Tuning a nanobody against a bacterial ferredoxin

The target is a bacterial ferredoxin, a small iron-sulfur protein that carries electrons. The site spans short helices and neighboring loops, where hydrophobic side chains lie among acidic ones.

Target sequence: MAFVVAEPCIKCKYTDCVEVCPVDCFHEGPNFLVIDPDECIDCTLCEPECPVTAIFREEELPEKWEHYTELNADLSQDWPVITEQKDPPPDADEWAEVEEKYEHLER

Starting nanobody sequence: EVQLVESGGGLVQPGGSLTLSCAASGFTFSTSYMAWYRQAPGKKRELVAYILDDGRTNYMKSVKGRFTISRDNAKNSVYLQMNSLRAEDTAVYYCAAIIISRKEAYWGQGTLVTVSS

Structure prediction before any mutation:
């Protein structure tokens, strides 16, 4: 079982969660983060760090976002690992409360 | 061998306080992350609080402001001060060590906290 980064992270990418990950299982794309499920150790430390509450335990993921489980696994294979917190995109706060952001995901 | 031994659990009334302690051995304590988790009957184990090797902390929302995690690297110990206890805090509390060099987490045997009038 692993944690999954879901839709609230798209266009926000605050990266607070990256700072506390003990195994560096986060991978970054242009406007989204994903967790490599094979590297995650289920420690939960990242969940309270996310300002937009985008990180969920796989079995607690809202039904509307269940497709993010496979998306995280797939994208983590292609995207580079991120090990240090970075500044979010300059418009992240404008997107923090926006819903239905899947169409805005940049690969 | 990694050993984590919790103590300090017990029965307390709502609004009361308890301090949990965890003595650690068998690994380099000062470079590990330490955490407290809890598990109520019929529920999954959940993170309560963590403290990094540099002293940074965070808490689950329901305990923030009521619980304080701390560590003493000289005594290889981590503590959880629990104030303003509620019935929903009733659980077995587990000390955990996240050993970065091993990429693994280790748990103790747990200590029971019961909040009941």
């Amino acid at each position: 079982m692993a944690f999954v980064v879901a839709e609230p992270c798209i266009k926000c990418k605050y990266t607070d969660c990256v700072e506390v990950c003990p195994v560096d299982c986060f991978h970054e794309g242009p406007n989204f983060l994903v967790i490599d499920p094979d590297e995650c150790i289920d420690c939960t430390l990242c969940e309270p760090e996310c300002p937009v509450t985008a990180i969920f335990r796989e079995e607690e993921l809202p039904e509307k976002w269940e497709h993010y489980t496979e998306l995280n696994a797939d994208l983590s294979q292609d995207w580079p690992v991120i090990t240090e917190q970075k500044d979010p995109p300059p418009d992240a706060d404008e997107w923090a409360e926006v819903e239905e952001k899947y169409e805005h995901l940049e690969r | 061998e990694v050993q984590l031994v919790e103590s300090g659990g017990g029965l307390v009334q709502p609004g009361g306080s308890l301090t949990l302690s965890c003595a650690a051995s068998g690994f380099t304590f000062s470079t590990s992350y330490m955490a407290w988790y809890r598990q109520a009957p019929g529920k999954k184990r959940e993170l309560v609080a963590y403290i990094l090797d540099d002293g940074r902390t965070n808490y689950m929302k329901s305990v923030k402001g009521r619980f304080t995690i701390s560590r003493d690297n000289a005594k290889n110990s981590v503590y959880l001060q629990m104030n303003s206890l509620r019935a929903e805090d009733t659980a077995v509390y587990y000390c955990a060590a996240i050993i970065i060099s091993r990429k693994e987490a280790y748990w103790g045997q747990g200590t029971l906290v019961t909040v009941s009038s």

All structures and effects here are computed, and none has been confirmed by experiment. Residues are numbered sequentially along each chain, not by an antibody scheme.

The binder meets the site with its three variable loops, CDR1 to CDR3, and part of its framework. Every swap is in the binder, and each mutant is compared with the baseline, the best design so far.

Binder Y50 in CDR2 rests against target V20 and L45 and hydrogen-bonds to E49, while binder Y59 grazes target P48. What does Y50R/Y59A do?

Prediction: The effect is negative. R50 hydrogen-bonds to target T44, A59 has no lasting contact, and the binder shifts, separating its framework Y37 from target C43. Losing the ring at 50 may unseat it, though the swaps are not tested separately.

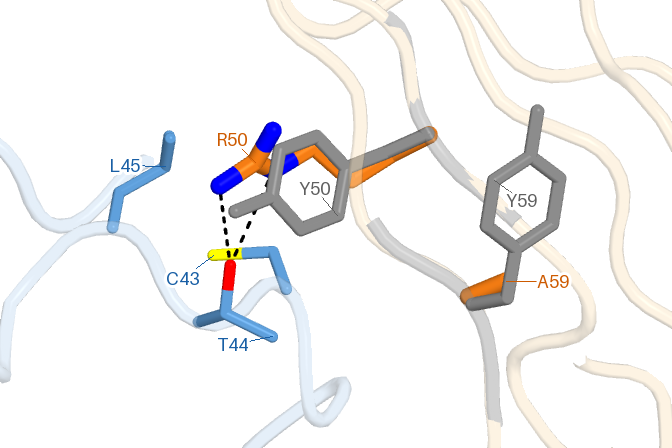
Y50R/Y59A near target C43, T44 and L45, with the old binder overlaid on the new pose, old side chains gray, new ones orange and target residues blue. The close-ups each come from a single predicted structure, whose polar contacts are dashed; the description keeps to bonds found in a majority of the models.

In CDR2, R56 forms a salt bridge with target E19. Does R56K, which keeps the charge, make a difference?

Prediction: Modelled binding is essentially unchanged, and the baseline stays. K56 pairs with target E49 instead, and binder Y50 loses contact with target V20. One salt bridge apparently substitutes for another.

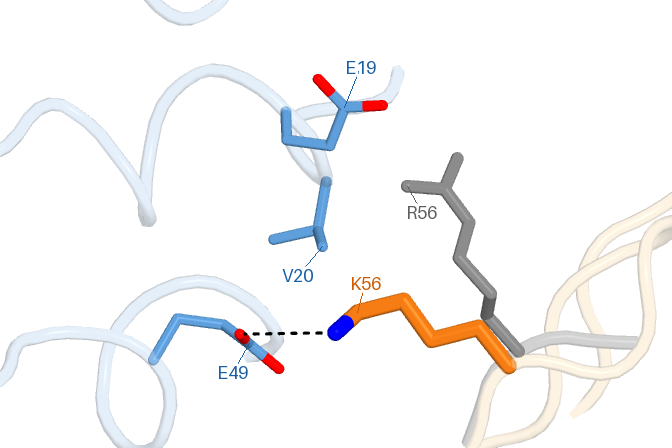
R56K beside target E19, V20 and E49.

L52 in CDR2 brushes target V20 and L45, and E104 in CDR3 just reaches target I41. How does L52Y/E104W fare?

Prediction: The effect is strongly negative. The binder cannot be placed reliably, so crowding by the two large rings is only a guess.

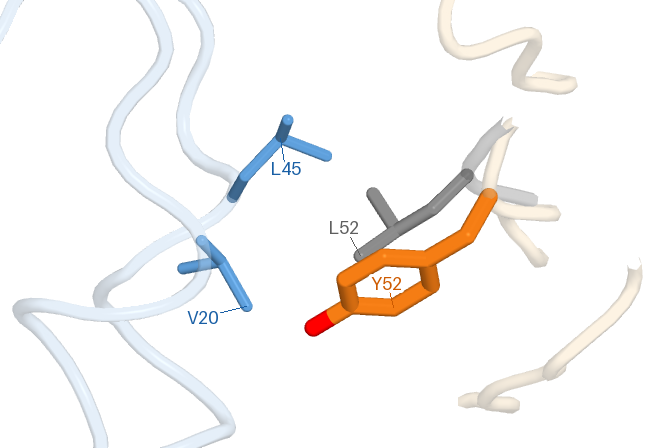
L52Y beside target V20 and L45.

Binder Y50 hydrogen-bonds to target E49, binder R56 pairs with target E19, and I100 in CDR3 leans on target P22. What follows from Y50F/R56K/I100L?

Prediction: Computed binding is improved, and this mutant becomes the baseline. F50 lies against target V20, L45 and E49, while K56 touches target E19 and V20 and pairs with E49. L100 stays on target P22, and binder N58 gains contact with target P48. A ring without a hydroxyl may suit this partly hydrophobic patch, but no single swap can be credited.

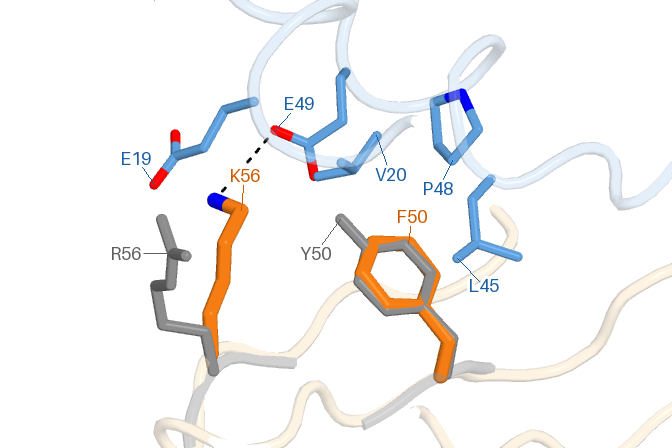
Y50F/R56K among target E19, V20, L45, P48 and E49.

F50 now covers target V20, L45 and E49, and K56 bridges to that same glutamate. What happens with F50L/K56L?

Prediction: Expected binding is sharply reduced, and no dependable arrangement emerges. Removing the ring and the charge together plausibly leaves CDR2 too little to hold on with.

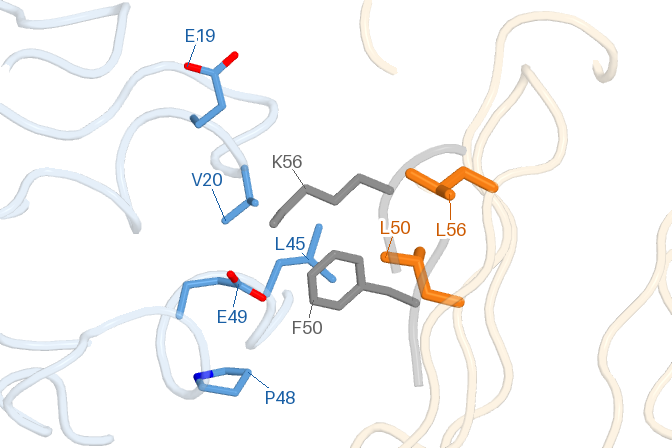
F50L/K56L among target E19, V20, L45, P48 and E49.

K56 runs along target E19 and V20 and pairs with E49. What about K56I alone?

Prediction: The effect is negative. I56 makes no persistent contact, suggesting that this acidic edge calls for a long, positive side chain.

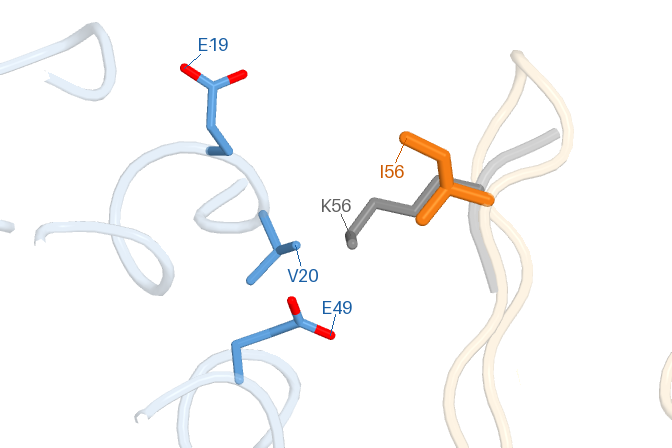
K56I near target E19, V20 and E49.

D54 in CDR2 has no stable target partner, and K103 in CDR3 rests on target V23. What does D54K/K103R bring?

Prediction: The effect is positive, and both swaps carry forward. R103 still touches target V23, adds a hydrogen bond to its backbone and forms a salt bridge with target E39. Arginine's broad charged tip can serve several partners at once. K54 finds no partner but may help through its charge near an acidic target, so either swap could contribute.

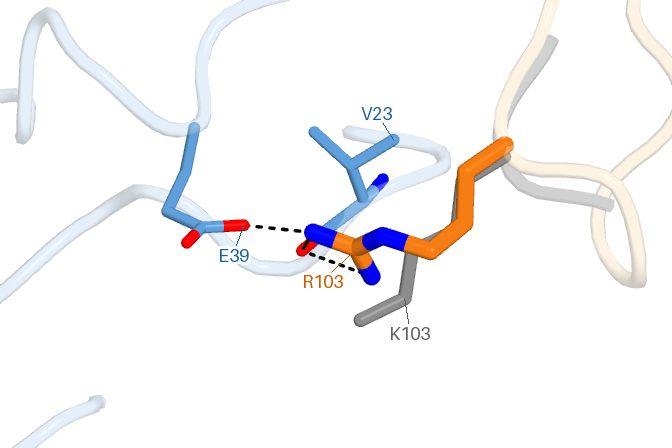
K103R with target V23 and E39.

A105 in CDR3 only skims target I41. How does A105I compare?

Prediction: Modelled binding is improved, and I105 joins the baseline. It nestles against target I41 and C43, probably filling hydrophobic space that alanine's methyl group cannot reach.

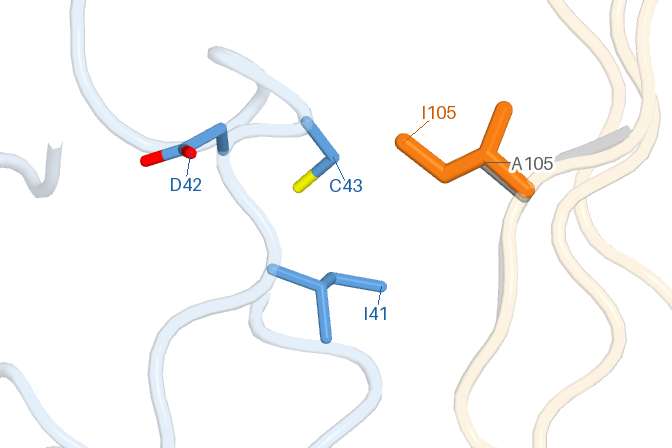
A105I beside target I41, D42 and C43.

I98 in CDR3 touches target P22 and L45, while I105 meets target I41 and C43. What is the effect of I98V/I105L?

Prediction: Computed binding is reduced. V98 keeps only target P22, and L105 only target C43. Both remain hydrophobic, so length and branching seem to matter, although the cost cannot be divided between them.

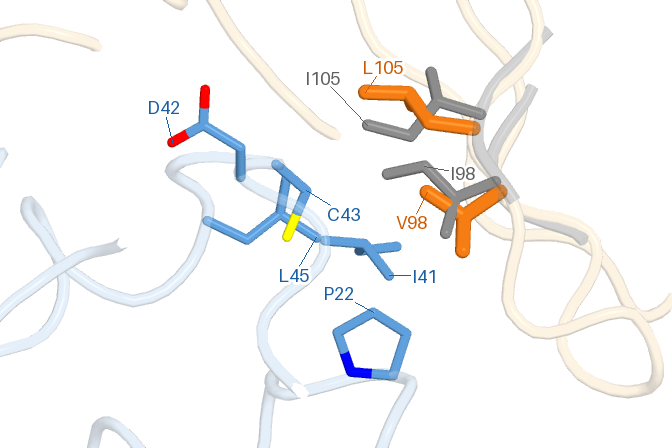
I98V/I105L with target P22, I41, C43 and L45.

L100 sits against target P22. Does L100P change anything?

Prediction: The effect is about neutral, so L100 stays. P100 touches the same target proline, suggesting that a compact nonpolar side chain is enough here.

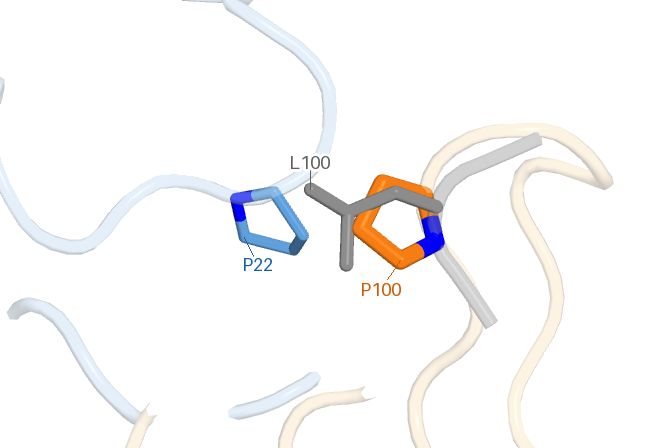
L100P next to target P22.

F50 lies over target V20, L45 and E49, and L100 over target P22. Where does F50I/L100Y lead?

Prediction: Expected binding is greatly reduced, with no trustworthy placement of the binder. Isoleucine may be a poor substitute for a flat ring, or tyrosine may be too bulky at 100.

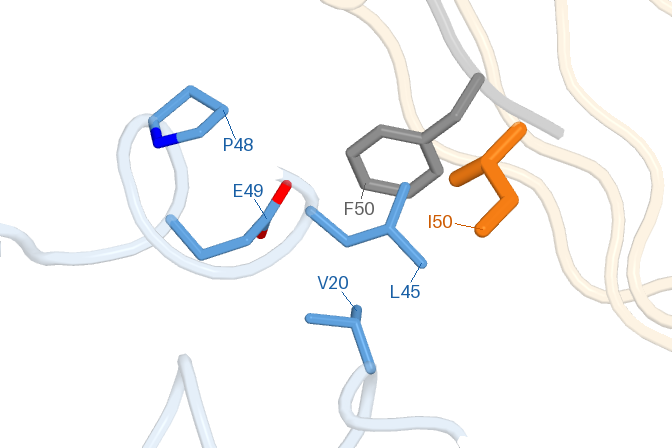
F50I near target V20, L45, P48 and E49.

F50 and K56 share target V20 and E49, and L100 meets target P22. How does F50Y/K56R/L100P perform?

Prediction: The effect is negative. Yet all three positions keep their contacts, Y50 adds a hydrogen bond to target E49, and binder N58 presses against that glutamate too. The contacts do not explain the loss. Since the exchanges at 56 and 100 look neutral on their own, a cost of burying the hydroxyl is one possibility.

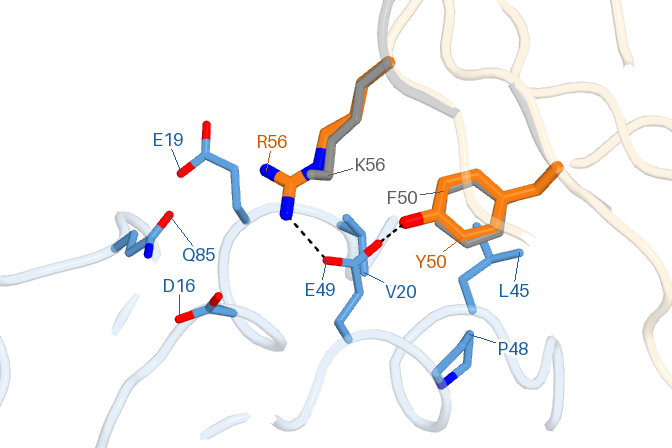
F50Y/K56R amid target residues including E19, V20, L45 and E49.

Y33 in CDR1 and L100 both touch target P22, while R103 engages target V23 and E39. What comes of Y33K/L100F/R103N?

Prediction: Modelled binding is much reduced. K33 still reaches target P22, but F100 has no lasting contact. N103 touches target V23 without the hydrogen bond or the E39 salt bridge, and binder K56 slips off target E19 and V20. These losses probably add up.

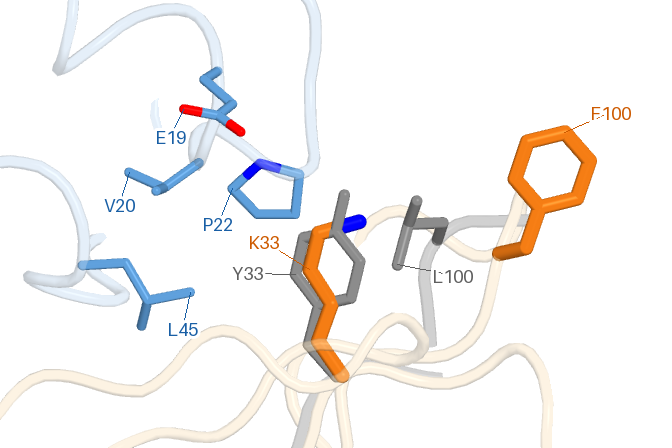
Y33K/L100F near target E19, V20, P22 and L45.

S32 and M34 in CDR1 have no regular target contact, whereas K56 pairs with target E49. What does S32A/M34L/K56R do?

Prediction: Computed binding is roughly unchanged, and the baseline stands. A32 and L34 remain off the interface, R56 reproduces lysine's contacts, and binder N58 settles against target E49. Either positive residue seems to serve at 56.

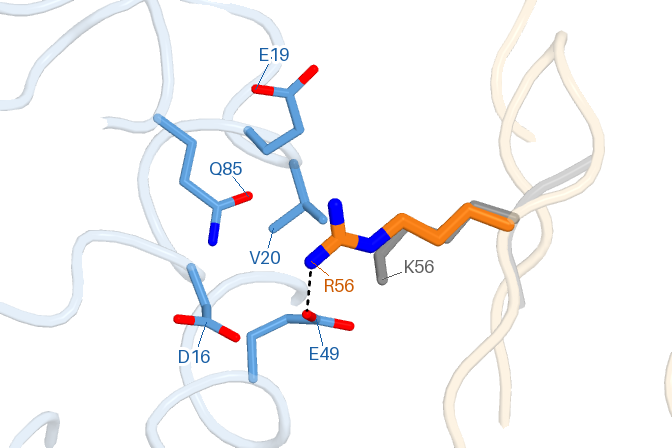
K56R with target D16, E19, V20, E49 and Q85.

The ring of F50 contacts target V20, L45 and E49. What happens when F50H supplies a different ring?

Prediction: The effect is strongly negative. H50 keeps target L45 and hydrogen-bonds to E49, but both it and binder K56 lose target V20. Extra contacts from binder Y33 and N58 do not compensate. This single swap suggests that hydrophobic coverage matters more here than a hydrogen bond.

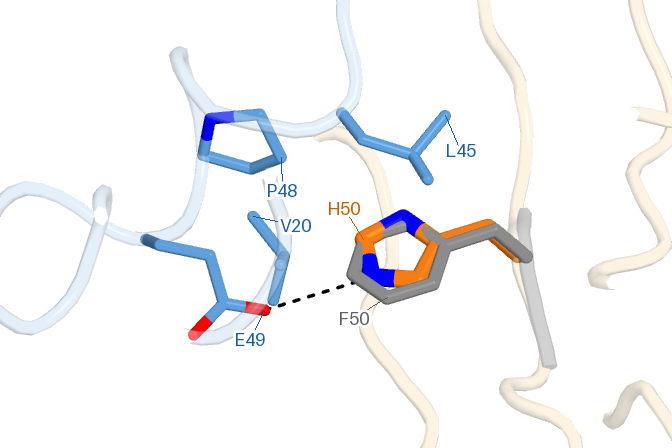
F50H beside target V20, L45, P48 and E49.

F50 and I98 both press on target L45, with I98 also on target P22. How does F50K/I98L turn out?

Prediction: Expected binding is severely reduced, and the binder's position is uncertain. A charge on the hydrophobic patch is a plausible cause, though altered branching at 98 may contribute.

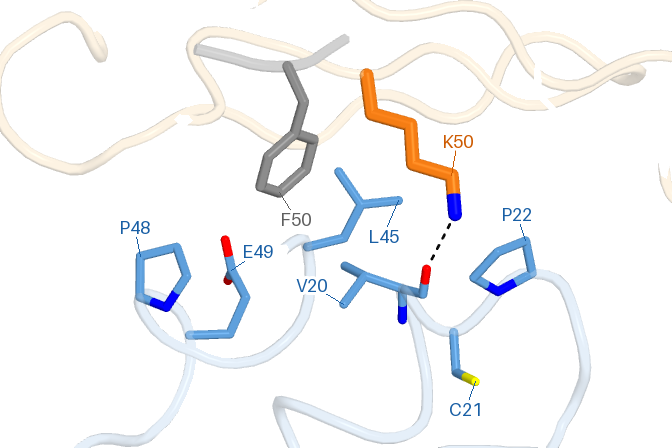
F50K among target residues including V20, P22, L45 and E49.

N58 in CDR2 hydrogen-bonds to target E49 and the P48 backbone, F50 covers target V20 and L45, and I105 meets target I41 and C43. What about F50H/N58R/I105Y?

Prediction: A large negative effect results, without a reliable model of the complex. F50H is already costly alone, so little can be concluded about its companions.

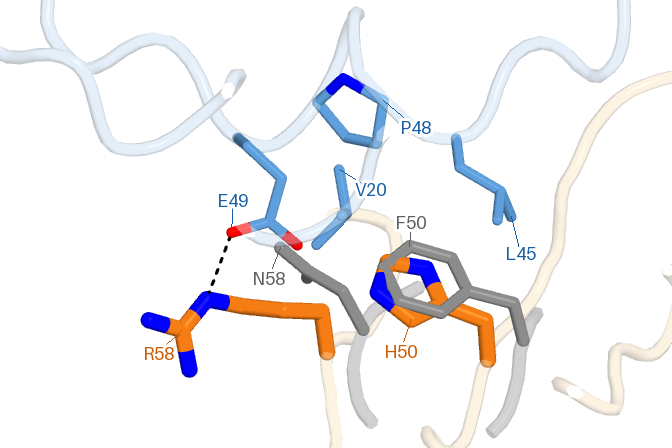
F50H/N58R near target V20, L45, P48 and E49.

In the baseline, L52 rests on target V20 and L100 on target P22. What does L52I/L100N change?

Prediction: Modelled binding is reduced. Both contacts persist, N100 adds a hydrogen bond to the target P22 backbone, and binder Y33 and N58 gain contacts. However, binder L47, K56 and I105 lose target P48, E19 and I41, respectively. Local gains may come at the expense of the wider fit.

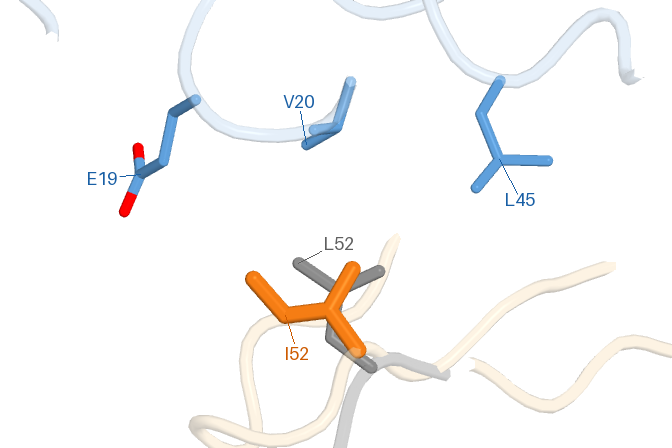
L52I beside target E19, V20 and L45.

L52 contacts target V20, while binder Y59 lightly brushes target P48. How does L52V/Y59V fare?

Prediction: The effect is negative. V59 still grazes target P48, but V52 loses target V20. Binder K56 also loses target E19, although binder Y33 gains target L45. Valine may be too short at 52, but that swap is not isolated.

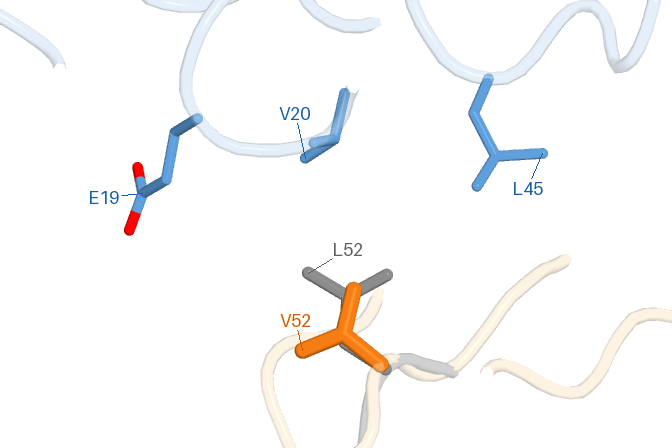
L52V near target E19, V20 and L45.

The best design overall carries Y50F/D54K/R56K/I100L/K103R/A105I. Its predicted binding is greatly improved over the start, and its interface is modelled with confidence.

Final sequence: EVQLVESGGGLVQPGGSLTLSCAASGFTFSTSYMAWYRQAPGKKRELVAFILDKGKTNYMKSVKGRFTISRDNAKNSVYLQMNSLRAEDTAVYYCAAIILSRREIYWGQGTLVTVSS

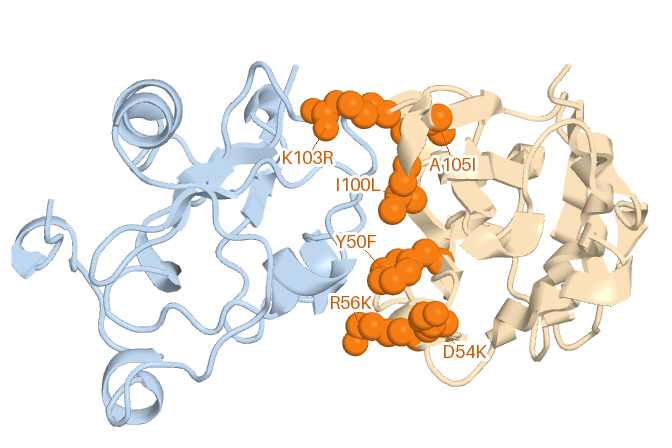
The whole final complex, with the target pale blue, the binder pale orange and side chains that differ from the start as orange spheres.

The predictions favor a binder that covers target V20, P22 and L45 with well-fitted hydrophobic side chains. Phenylalanine at binder position 50 is central, supported by L52, Y33, I98 and leucine or proline at 100. Isoleucine at 105 extends that coverage to target I41 and C43.

Around this core, they favor long, positive side chains: lysine or arginine at 56 for target E49, and arginine at 103, tested together with K54, for target E39 and V23. The best model also retains binder N58 at target P48 and E49, along with the framework contacts of Y37 with target C43, K44 with target E59, and L47 with target T44, L45 and P48.

The predictions disfavor histidine at 50 and isoleucine at 56. More tentatively, because these swaps come in combinations, they argue against nonaromatic residues at 50, shorter ones at 52 or 98, and bulky rings at 100. An added hydrogen bond appears to be a poor trade when it costs hydrophobic fit.